# Reading mutations in a minibinder for an HPt domain

The target is an HPt domain-containing protein from Spirochaetales, possibly just one domain of it. HPt domains typically relay phosphoryl groups in signalling.

Target sequence: MTGNMGKYNWEASAAQIGLAEIVFKRMVEIFIRETEADLKKLEQSCDLGDSEEIVLTAHHIKGAALNMEFNKLAQAAKNLENEARQGKLESAARSRAIIETELVEIRHSLS

The site is mostly helical. The target's Val23, Met27, Ile30 and Phe31 form a nonpolar patch bordered by Arg26, Arg33 and Glu34. Another stretch runs from His59 through Asn67 to Glu69, and Gln16 to Leu19 form a flank.

The binder is a 93-residue minibinder that meets this site with strands and loops.

Starting sequence: SSEELEEPFQAYFHFPADTDDEQILAPVALERDEDGNIHIYLSLRVRKGGVLRIAPLEGEARNLEEAREALREHLSRYLSEEYVDEILEEIFR

Every structure and binding outcome here is computed rather than measured. Each mutant is made from the best design so far and compared with it, and the mutated residues always belong to the binder.

## Asparagine in place of Phe13

How would you characterise the impact of asparagine in place of Phe13 on the bound state? It is predicted to be greatly destabilised. From its loop, Phe13 nestles among the target's Met27, Ile30, Phe31, Ala64, Asn67 and Met68. The mutant has no reliable placement, probably because a small polar amide cannot fill this largely greasy hollow.

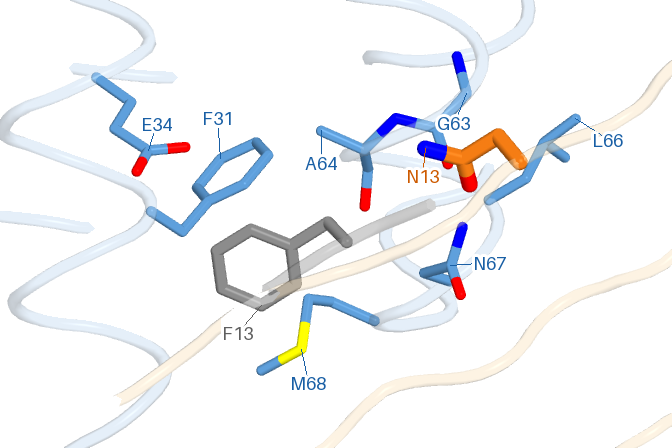
Asparagine (orange) in place of Phe13 (gray), overlaid on the earlier pose, with target residues including Phe31, Ala64 and Met68 in blue. In every panel, a dashed line is a polar contact in that particular model; the text follows the consensus of the predictions, so the two can differ.

## Histidine in place of Tyr41

In which direction does histidine in place of Tyr41 shift affinity? Predicted affinity drops steeply. Tyr41, on a strand, rests against the target's Val23, whereas the mutant's binding position is uncertain. A smaller, more polar ring may cover valine poorly.

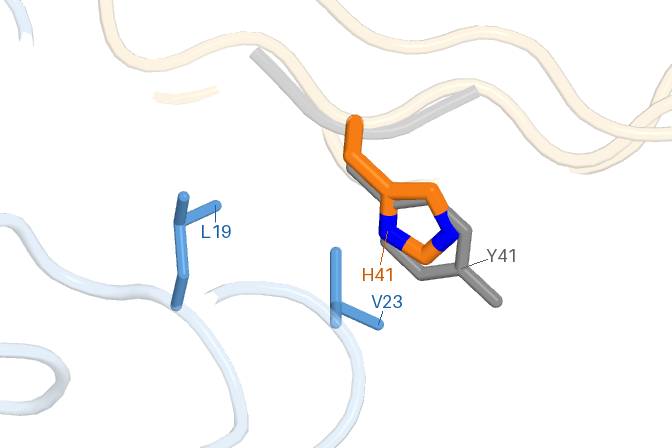
Histidine in place of Tyr41, overlaid on the earlier pose, with the target's Leu19 and Val23.

## Valine in place of His14

How should the mutant with valine in place of His14 rank against the best design so far? Above it, by prediction, so Val14 is carried forward. Both residues make a backbone hydrogen bond to the target's Asn67, and neighbouring Phe13 now also reaches the target's Glu34. Branched valine may steady the loop, though the contacts alone hardly explain the gain.

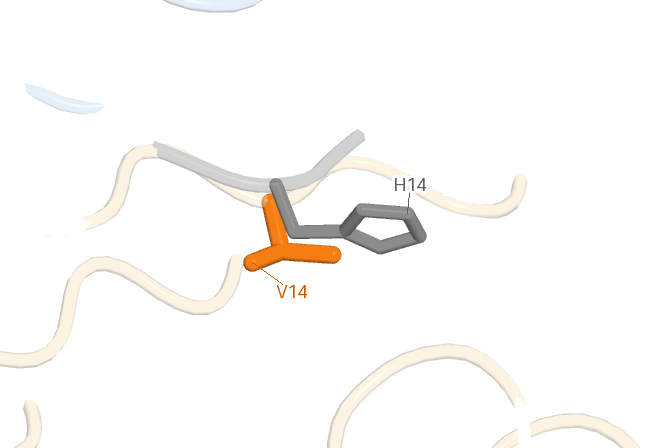
Valine in place of His14, with no target residue near enough to draw.

## Tryptophan in place of Phe13, arginine in place of Phe15

Would tryptophan in place of Phe13 with arginine in place of Phe15 bind less well? Yes, far less well in the model. Trp13 keeps most of the hollow but loses the target's Met27. Phe15, in the same loop, lies against the target's His59 and Gly63, while Arg15 only grazes His59. The binder's Leu25 gains contact with the target's Asn67, but either poorer fit could outweigh that.

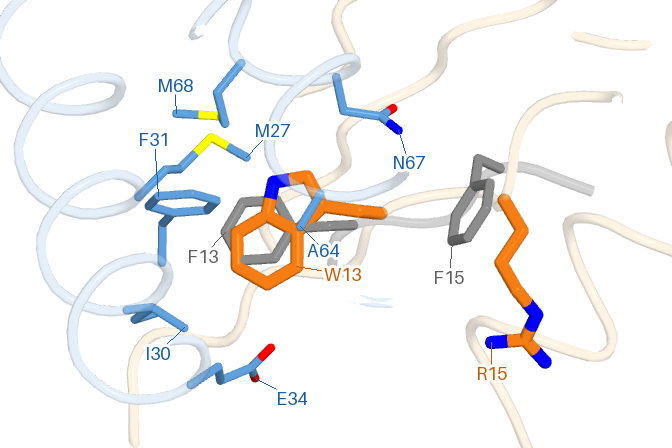
Tryptophan in place of Phe13 and arginine in place of Phe15, with target residues including Met27, Ile30 and Phe31.

## Glycine in place of Pro27

What does glycine in place of Pro27 do to the bound state? The prediction is strong destabilisation. Pro27 sits in a loop against the target's Asn67, and the mutant finds no dependable pose. Glycine removes the ring and frees the backbone, which probably costs both contact and loop shape.

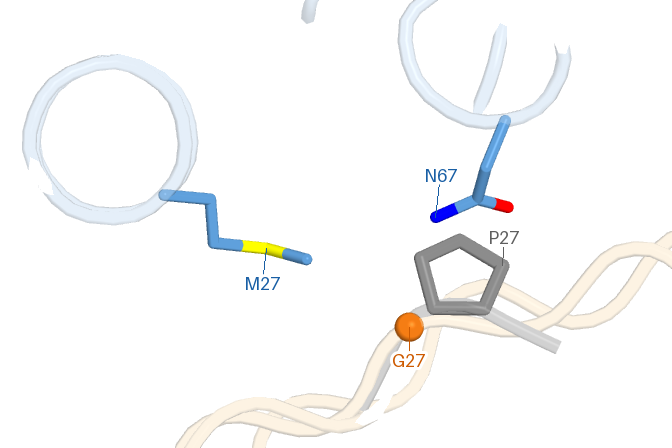
Glycine in place of Pro27, with the target's Met27 and Asn67.

## Phenylalanine in place of Arg45

Which way does phenylalanine in place of Arg45 move affinity? Sharply downward, the model predicts. From its strand, Arg45 leans on the target's Ile17, hydrogen-bonds to the Asn67 backbone and forms a salt bridge with Glu69. Phenylalanine can make neither polar link. The binder docks differently, with Phe45 against the target's Met27 and Ile30, suggesting that arginine helps fix the orientation.

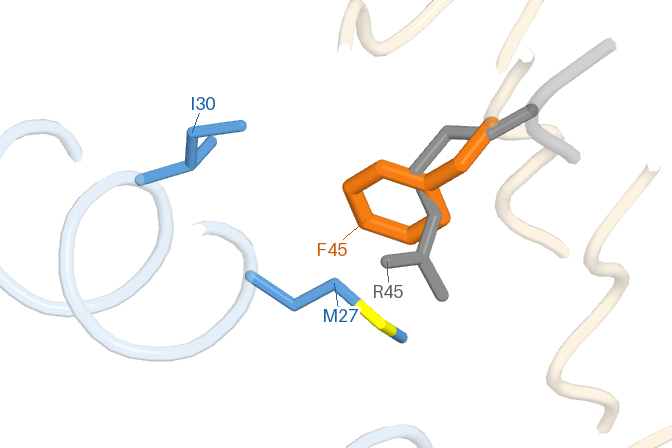
Phenylalanine in place of Arg45, with the old binder overlaid on the new pose and the target's Met27 and Ile30.

## Valine in place of Ala29, tryptophan in place of Arg45

Where does valine in place of Ala29 with tryptophan in place of Arg45 rank? Its predicted binding falls far below the best design so far, with no trustworthy pose. Ala29, on a strand, touches the target's Met27, where valine might crowd. Tryptophan cannot pair with the target's Glu69, however, and that alone might account for the result.

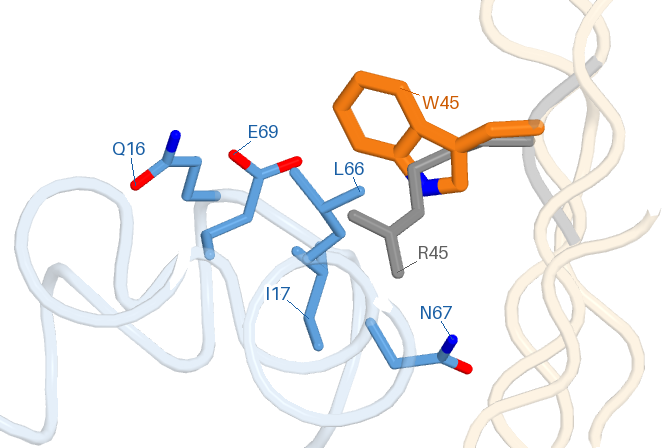
Tryptophan in place of Arg45, overlaid on the earlier pose, with target residues including Ile17, Asn67 and Glu69.

## Tyrosine in place of Phe13

Would tyrosine in place of Phe13 bind less well? No, it is expected to bind about as well, and Phe13 stays. Tyrosine fills the same hollow and adds hydrogen bonds to the backbone of the target's Met27 and Phe31, while losing Glu34. Those bonds may only repay the cost of burying a hydroxyl.

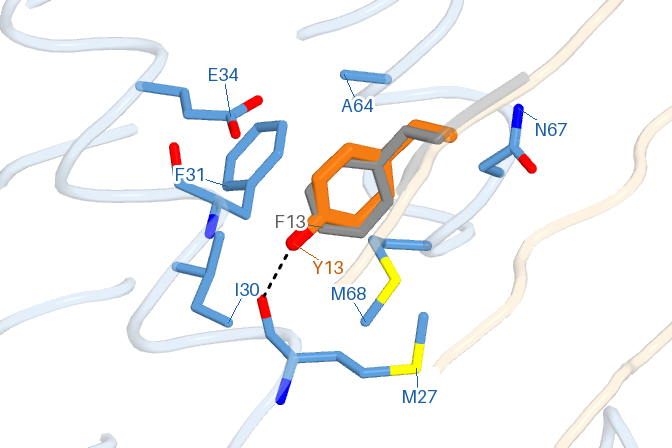
Tyrosine in place of Phe13, with target residues including Met27, Phe31 and Glu34.

## Alanine in place of Asp18, isoleucine in place of Glu31

How do alanine in place of Asp18 and isoleucine in place of Glu31 affect the bound state? It is essentially unaltered in the model, and neither mutation is kept. These strand positions give up salt bridges to the target's Lys62 and Arg26, respectively. Ala18 makes no lasting contact, and Ile31 just brushes the target's Val23. The bridges may be worth little, as is common where water competes for charges.

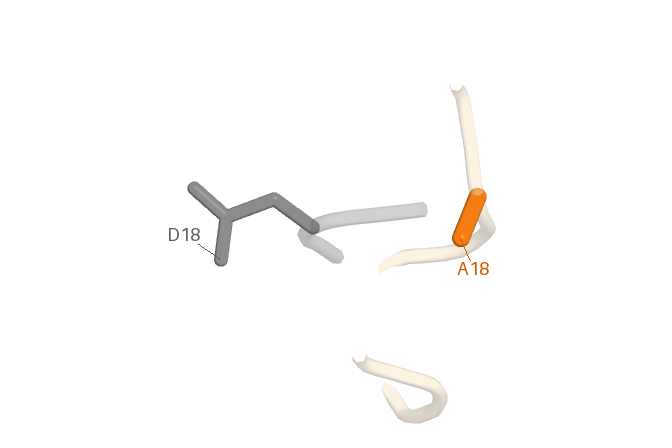
Alanine in place of Asp18, with the old binder overlaid on the new pose and no target residue near enough to draw.

## Leucine in place of Phe15

In which direction does leucine in place of Phe15 shift affinity? Computed affinity falls a long way. Phe15 covers the target's His59 and Gly63, but with leucine the complex cannot be placed reliably. Being hydrophobic is apparently not enough here, and a branched side chain may fit worse than a flat ring.

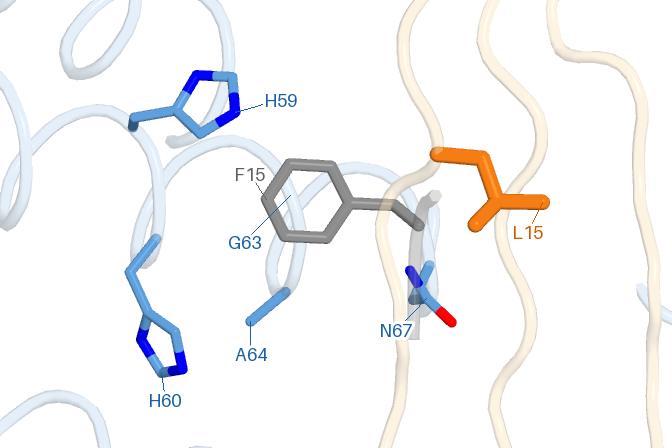
Leucine in place of Phe15, overlaid on the earlier pose, with target residues including His59 and Gly63.

## Leucine in place of Arg45

How should leucine in place of Arg45 rank against the best design so far? Far below it in predicted binding, with the docking left uncertain. Leucine could in principle touch the target's Ile17, but it offers nothing to Glu69 or the Asn67 backbone. Arginine's charged tip therefore seems to matter.

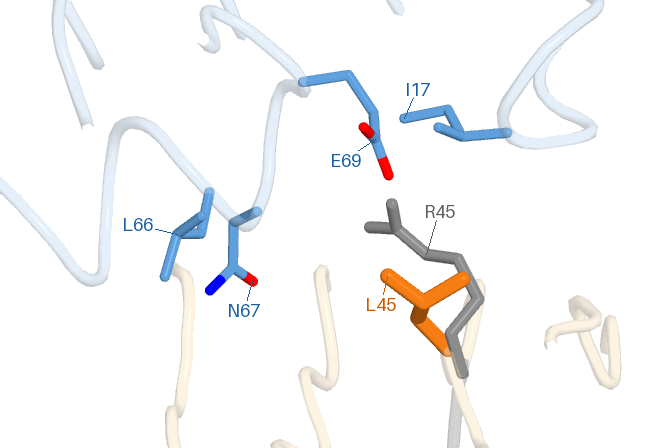
Leucine in place of Arg45, overlaid on the earlier pose, with target residues including Ile17, Asn67 and Glu69.

## Leucine in place of Phe15, methionine in place of Arg45

Would leucine in place of Phe15 with methionine in place of Arg45 bind less well? Yes, much less well by prediction, and no clear pose emerges. Methionine mimics arginine's flexible stem without the charge that meets the target's Glu69. Since Leu15 alone is already damaging, methionine's own effect cannot be read.

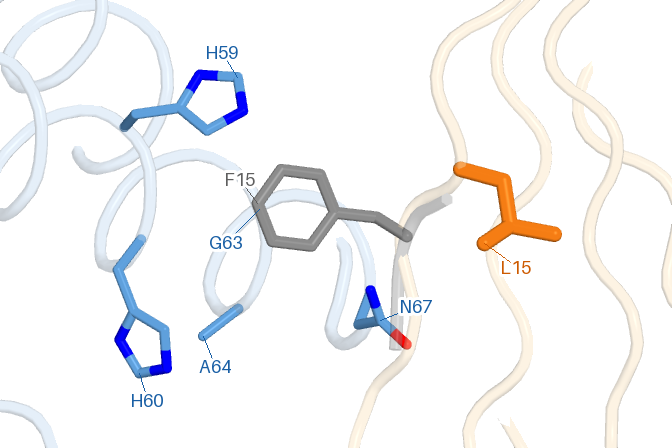
Leucine in place of Phe15, overlaid on the earlier pose, with target residues including His59, Gly63 and Asn67.

## Proline in place of Leu42

What is the impact of proline in place of Leu42 on the bound state? The model finds it severely destabilised, with no settled arrangement. Leu42 only skims the target's Leu19, so lost contact explains little. Proline lacks a backbone NH and probably disrupts this strand, which also carries Tyr41.

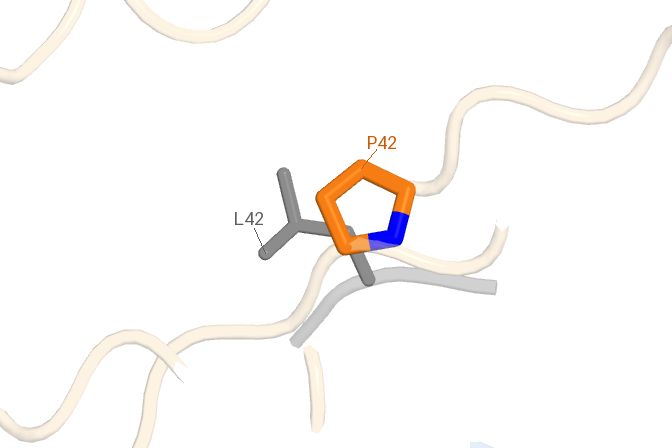
Proline in place of Leu42, overlaid on the earlier pose, with no target residue near enough to draw.

## Valine in place of Glu7, tyrosine in place of Pro27

Which way do valine in place of Glu7 and tyrosine in place of Pro27 move affinity? It is expected to drop greatly, and the pose becomes unreliable. Valine cannot keep the salt bridge from loop residue Glu7 to the target's Arg33. Tyrosine, like glycine, lacks proline's rigidity beside the target's Asn67. Either change could be responsible.

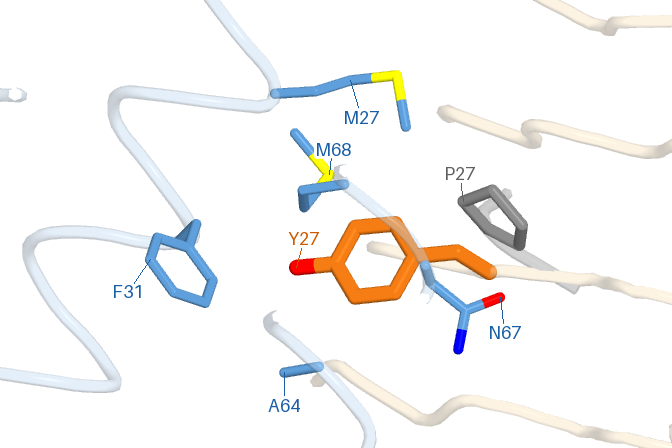
Tyrosine in place of Pro27, with target residues including Met27, Phe31 and Asn67.

## Arginine in place of Glu7, leucine in place of Phe9

Where does arginine in place of Glu7 with leucine in place of Phe9 rank? Far below the best design so far, the model predicts. Glu7 pairs with the target's Arg33, and strand residue Phe9 spans its Val23, Arg26 and Met27, but neither replacement holds a contact. The binder shifts, parting Phe15 from the target's His59 and Glu31 from its Arg26. Charge repulsion, the missing ring or both may be the cause.

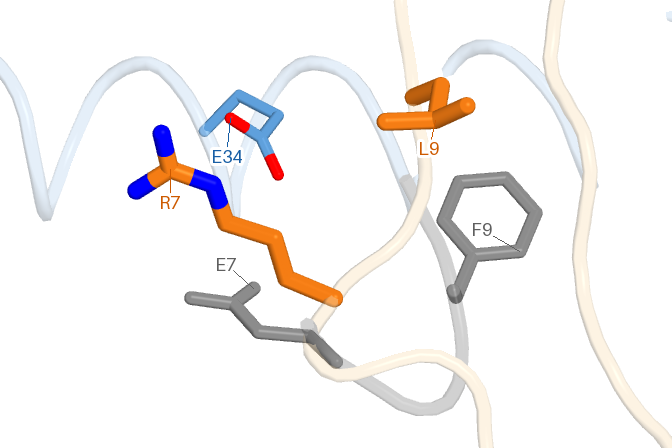
Arginine in place of Glu7 and leucine in place of Phe9, with the old binder overlaid on the new pose and the target's Glu34.

## Alanine in place of Glu31, phenylalanine in place of Tyr41

Would alanine in place of Glu31 with phenylalanine in place of Tyr41 bind less well? Yes, predicted binding is far weaker. Ala31 loses the bridge to the target's Arg26, while Phe41 still meets its Val23. The Ile31 mutant tolerates losing that bridge, so these contacts leave the drop unexplained. Tyrosine's hydroxyl or bulk at position 31 may matter.

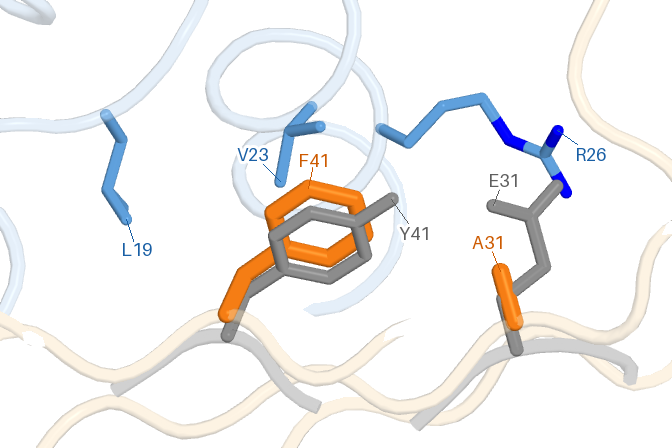
Alanine in place of Glu31 and phenylalanine in place of Tyr41, with the target's Leu19, Val23 and Arg26.

## Tryptophan in place of Phe9, glutamate in place of Arg45

How do tryptophan in place of Phe9 and glutamate in place of Arg45 affect the bound state? It is heavily destabilised in the model, with no credible docking. Tryptophan may be too large for Phe9's seat on the target's Val23, Arg26 and Met27. Glutamate, though, would face the like-charged Glu69 of the target, which could be enough by itself.

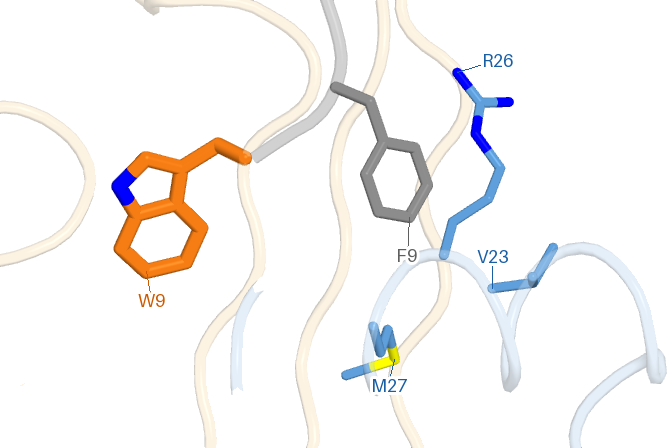
Tryptophan in place of Phe9, overlaid on the earlier pose, with the target's Val23, Arg26 and Met27.

## Glutamate in place of Phe15, lysine in place of Ile54

In which direction do glutamate in place of Phe15 and lysine in place of Ile54 shift affinity? Predicted affinity rises, and both mutations are carried forward. Glu15 trades the ring's contacts for a hydrogen bond to the target's His59. On a strand where Ile54 makes no lasting contact, Lys54 hydrogen-bonds to the target's Gln16 backbone.

The binder's Pro16 also settles against the target's Gly63 and Leu66, and Pro56 against its Gly18, while Asp18 loses its bridge to the target's Lys62. New polar links at opposite edges plausibly help, but neither mutation can be credited alone.

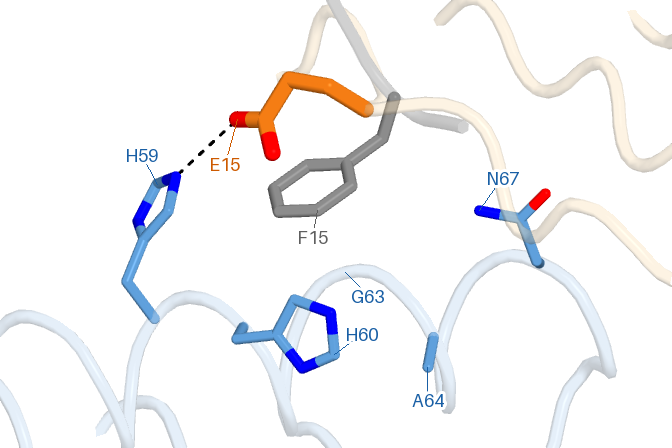
Glutamate in place of Phe15, with target residues including His59 and Gly63.

## Aspartate in place of Phe9, valine in place of Leu25

How should aspartate in place of Phe9 with valine in place of Leu25 rank? Far below the best design so far in computed binding, without a dependable pose. Aspartate puts a charge where Phe9 covers the target's Val23, Arg26, Met27 and Ile30. Valine may be too short to reach the target's Leu66, as Leu25 does from its strand. Their effects cannot be separated.

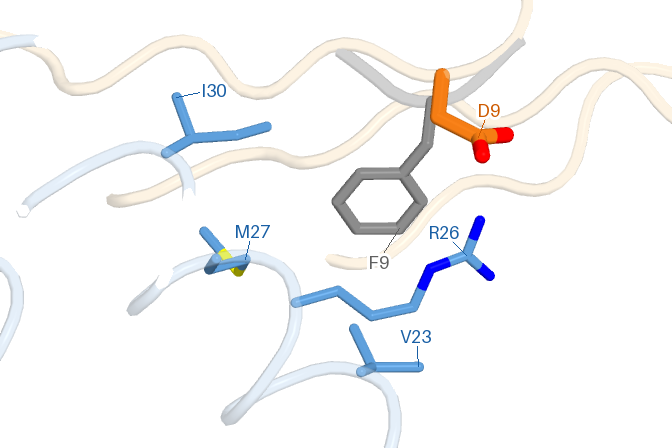
Aspartate in place of Phe9, overlaid on the earlier pose, with the target's Val23, Arg26, Met27 and Ile30.

## The resulting design and the target's preferences

The best design overall carries valine in place of His14, glutamate in place of Phe15 and lysine in place of Ile54. It is predicted to bind far better than the starting design, with a confidently modelled interface.

Final sequence: SSEELEEPFQAYFVEPADTDDEQILAPVALERDEDGNIHIYLSLRVRKGGVLRKAPLEGEARNLEEAREALREHLSRYLSEEYVDEILEEIFR

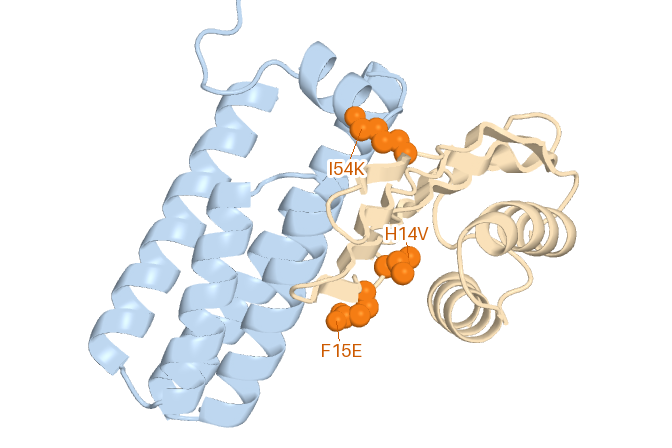
The whole final complex, with the target pale blue, the binder pale orange and side chains that differ from the start as orange spheres.

The predictions favour phenylalanine or tyrosine at binder position 13, filling the hollow around the target's Met27, Ile30 and Phe31. Tyr41 and Phe9 cover the adjoining patch, although Phe9 is only ever changed alongside another residue. Arg45 supplies a long, positive side chain for the target's Glu69 and Asn67 backbone, while Pro27 and Val14 suit the loops beside Asn67. At the edges, the predictions favour Glu15 and Lys54 together, as hydrogen-bonding partners for the target's His59 and Gln16. The salt bridges from Asp18 and Glu31 appear more negotiable.

They argue against a small polar residue at binder position 13, histidine at 41, leucine at 15, a flexible residue at 27, proline in the strand at 42, and giving up the positive charge at 45.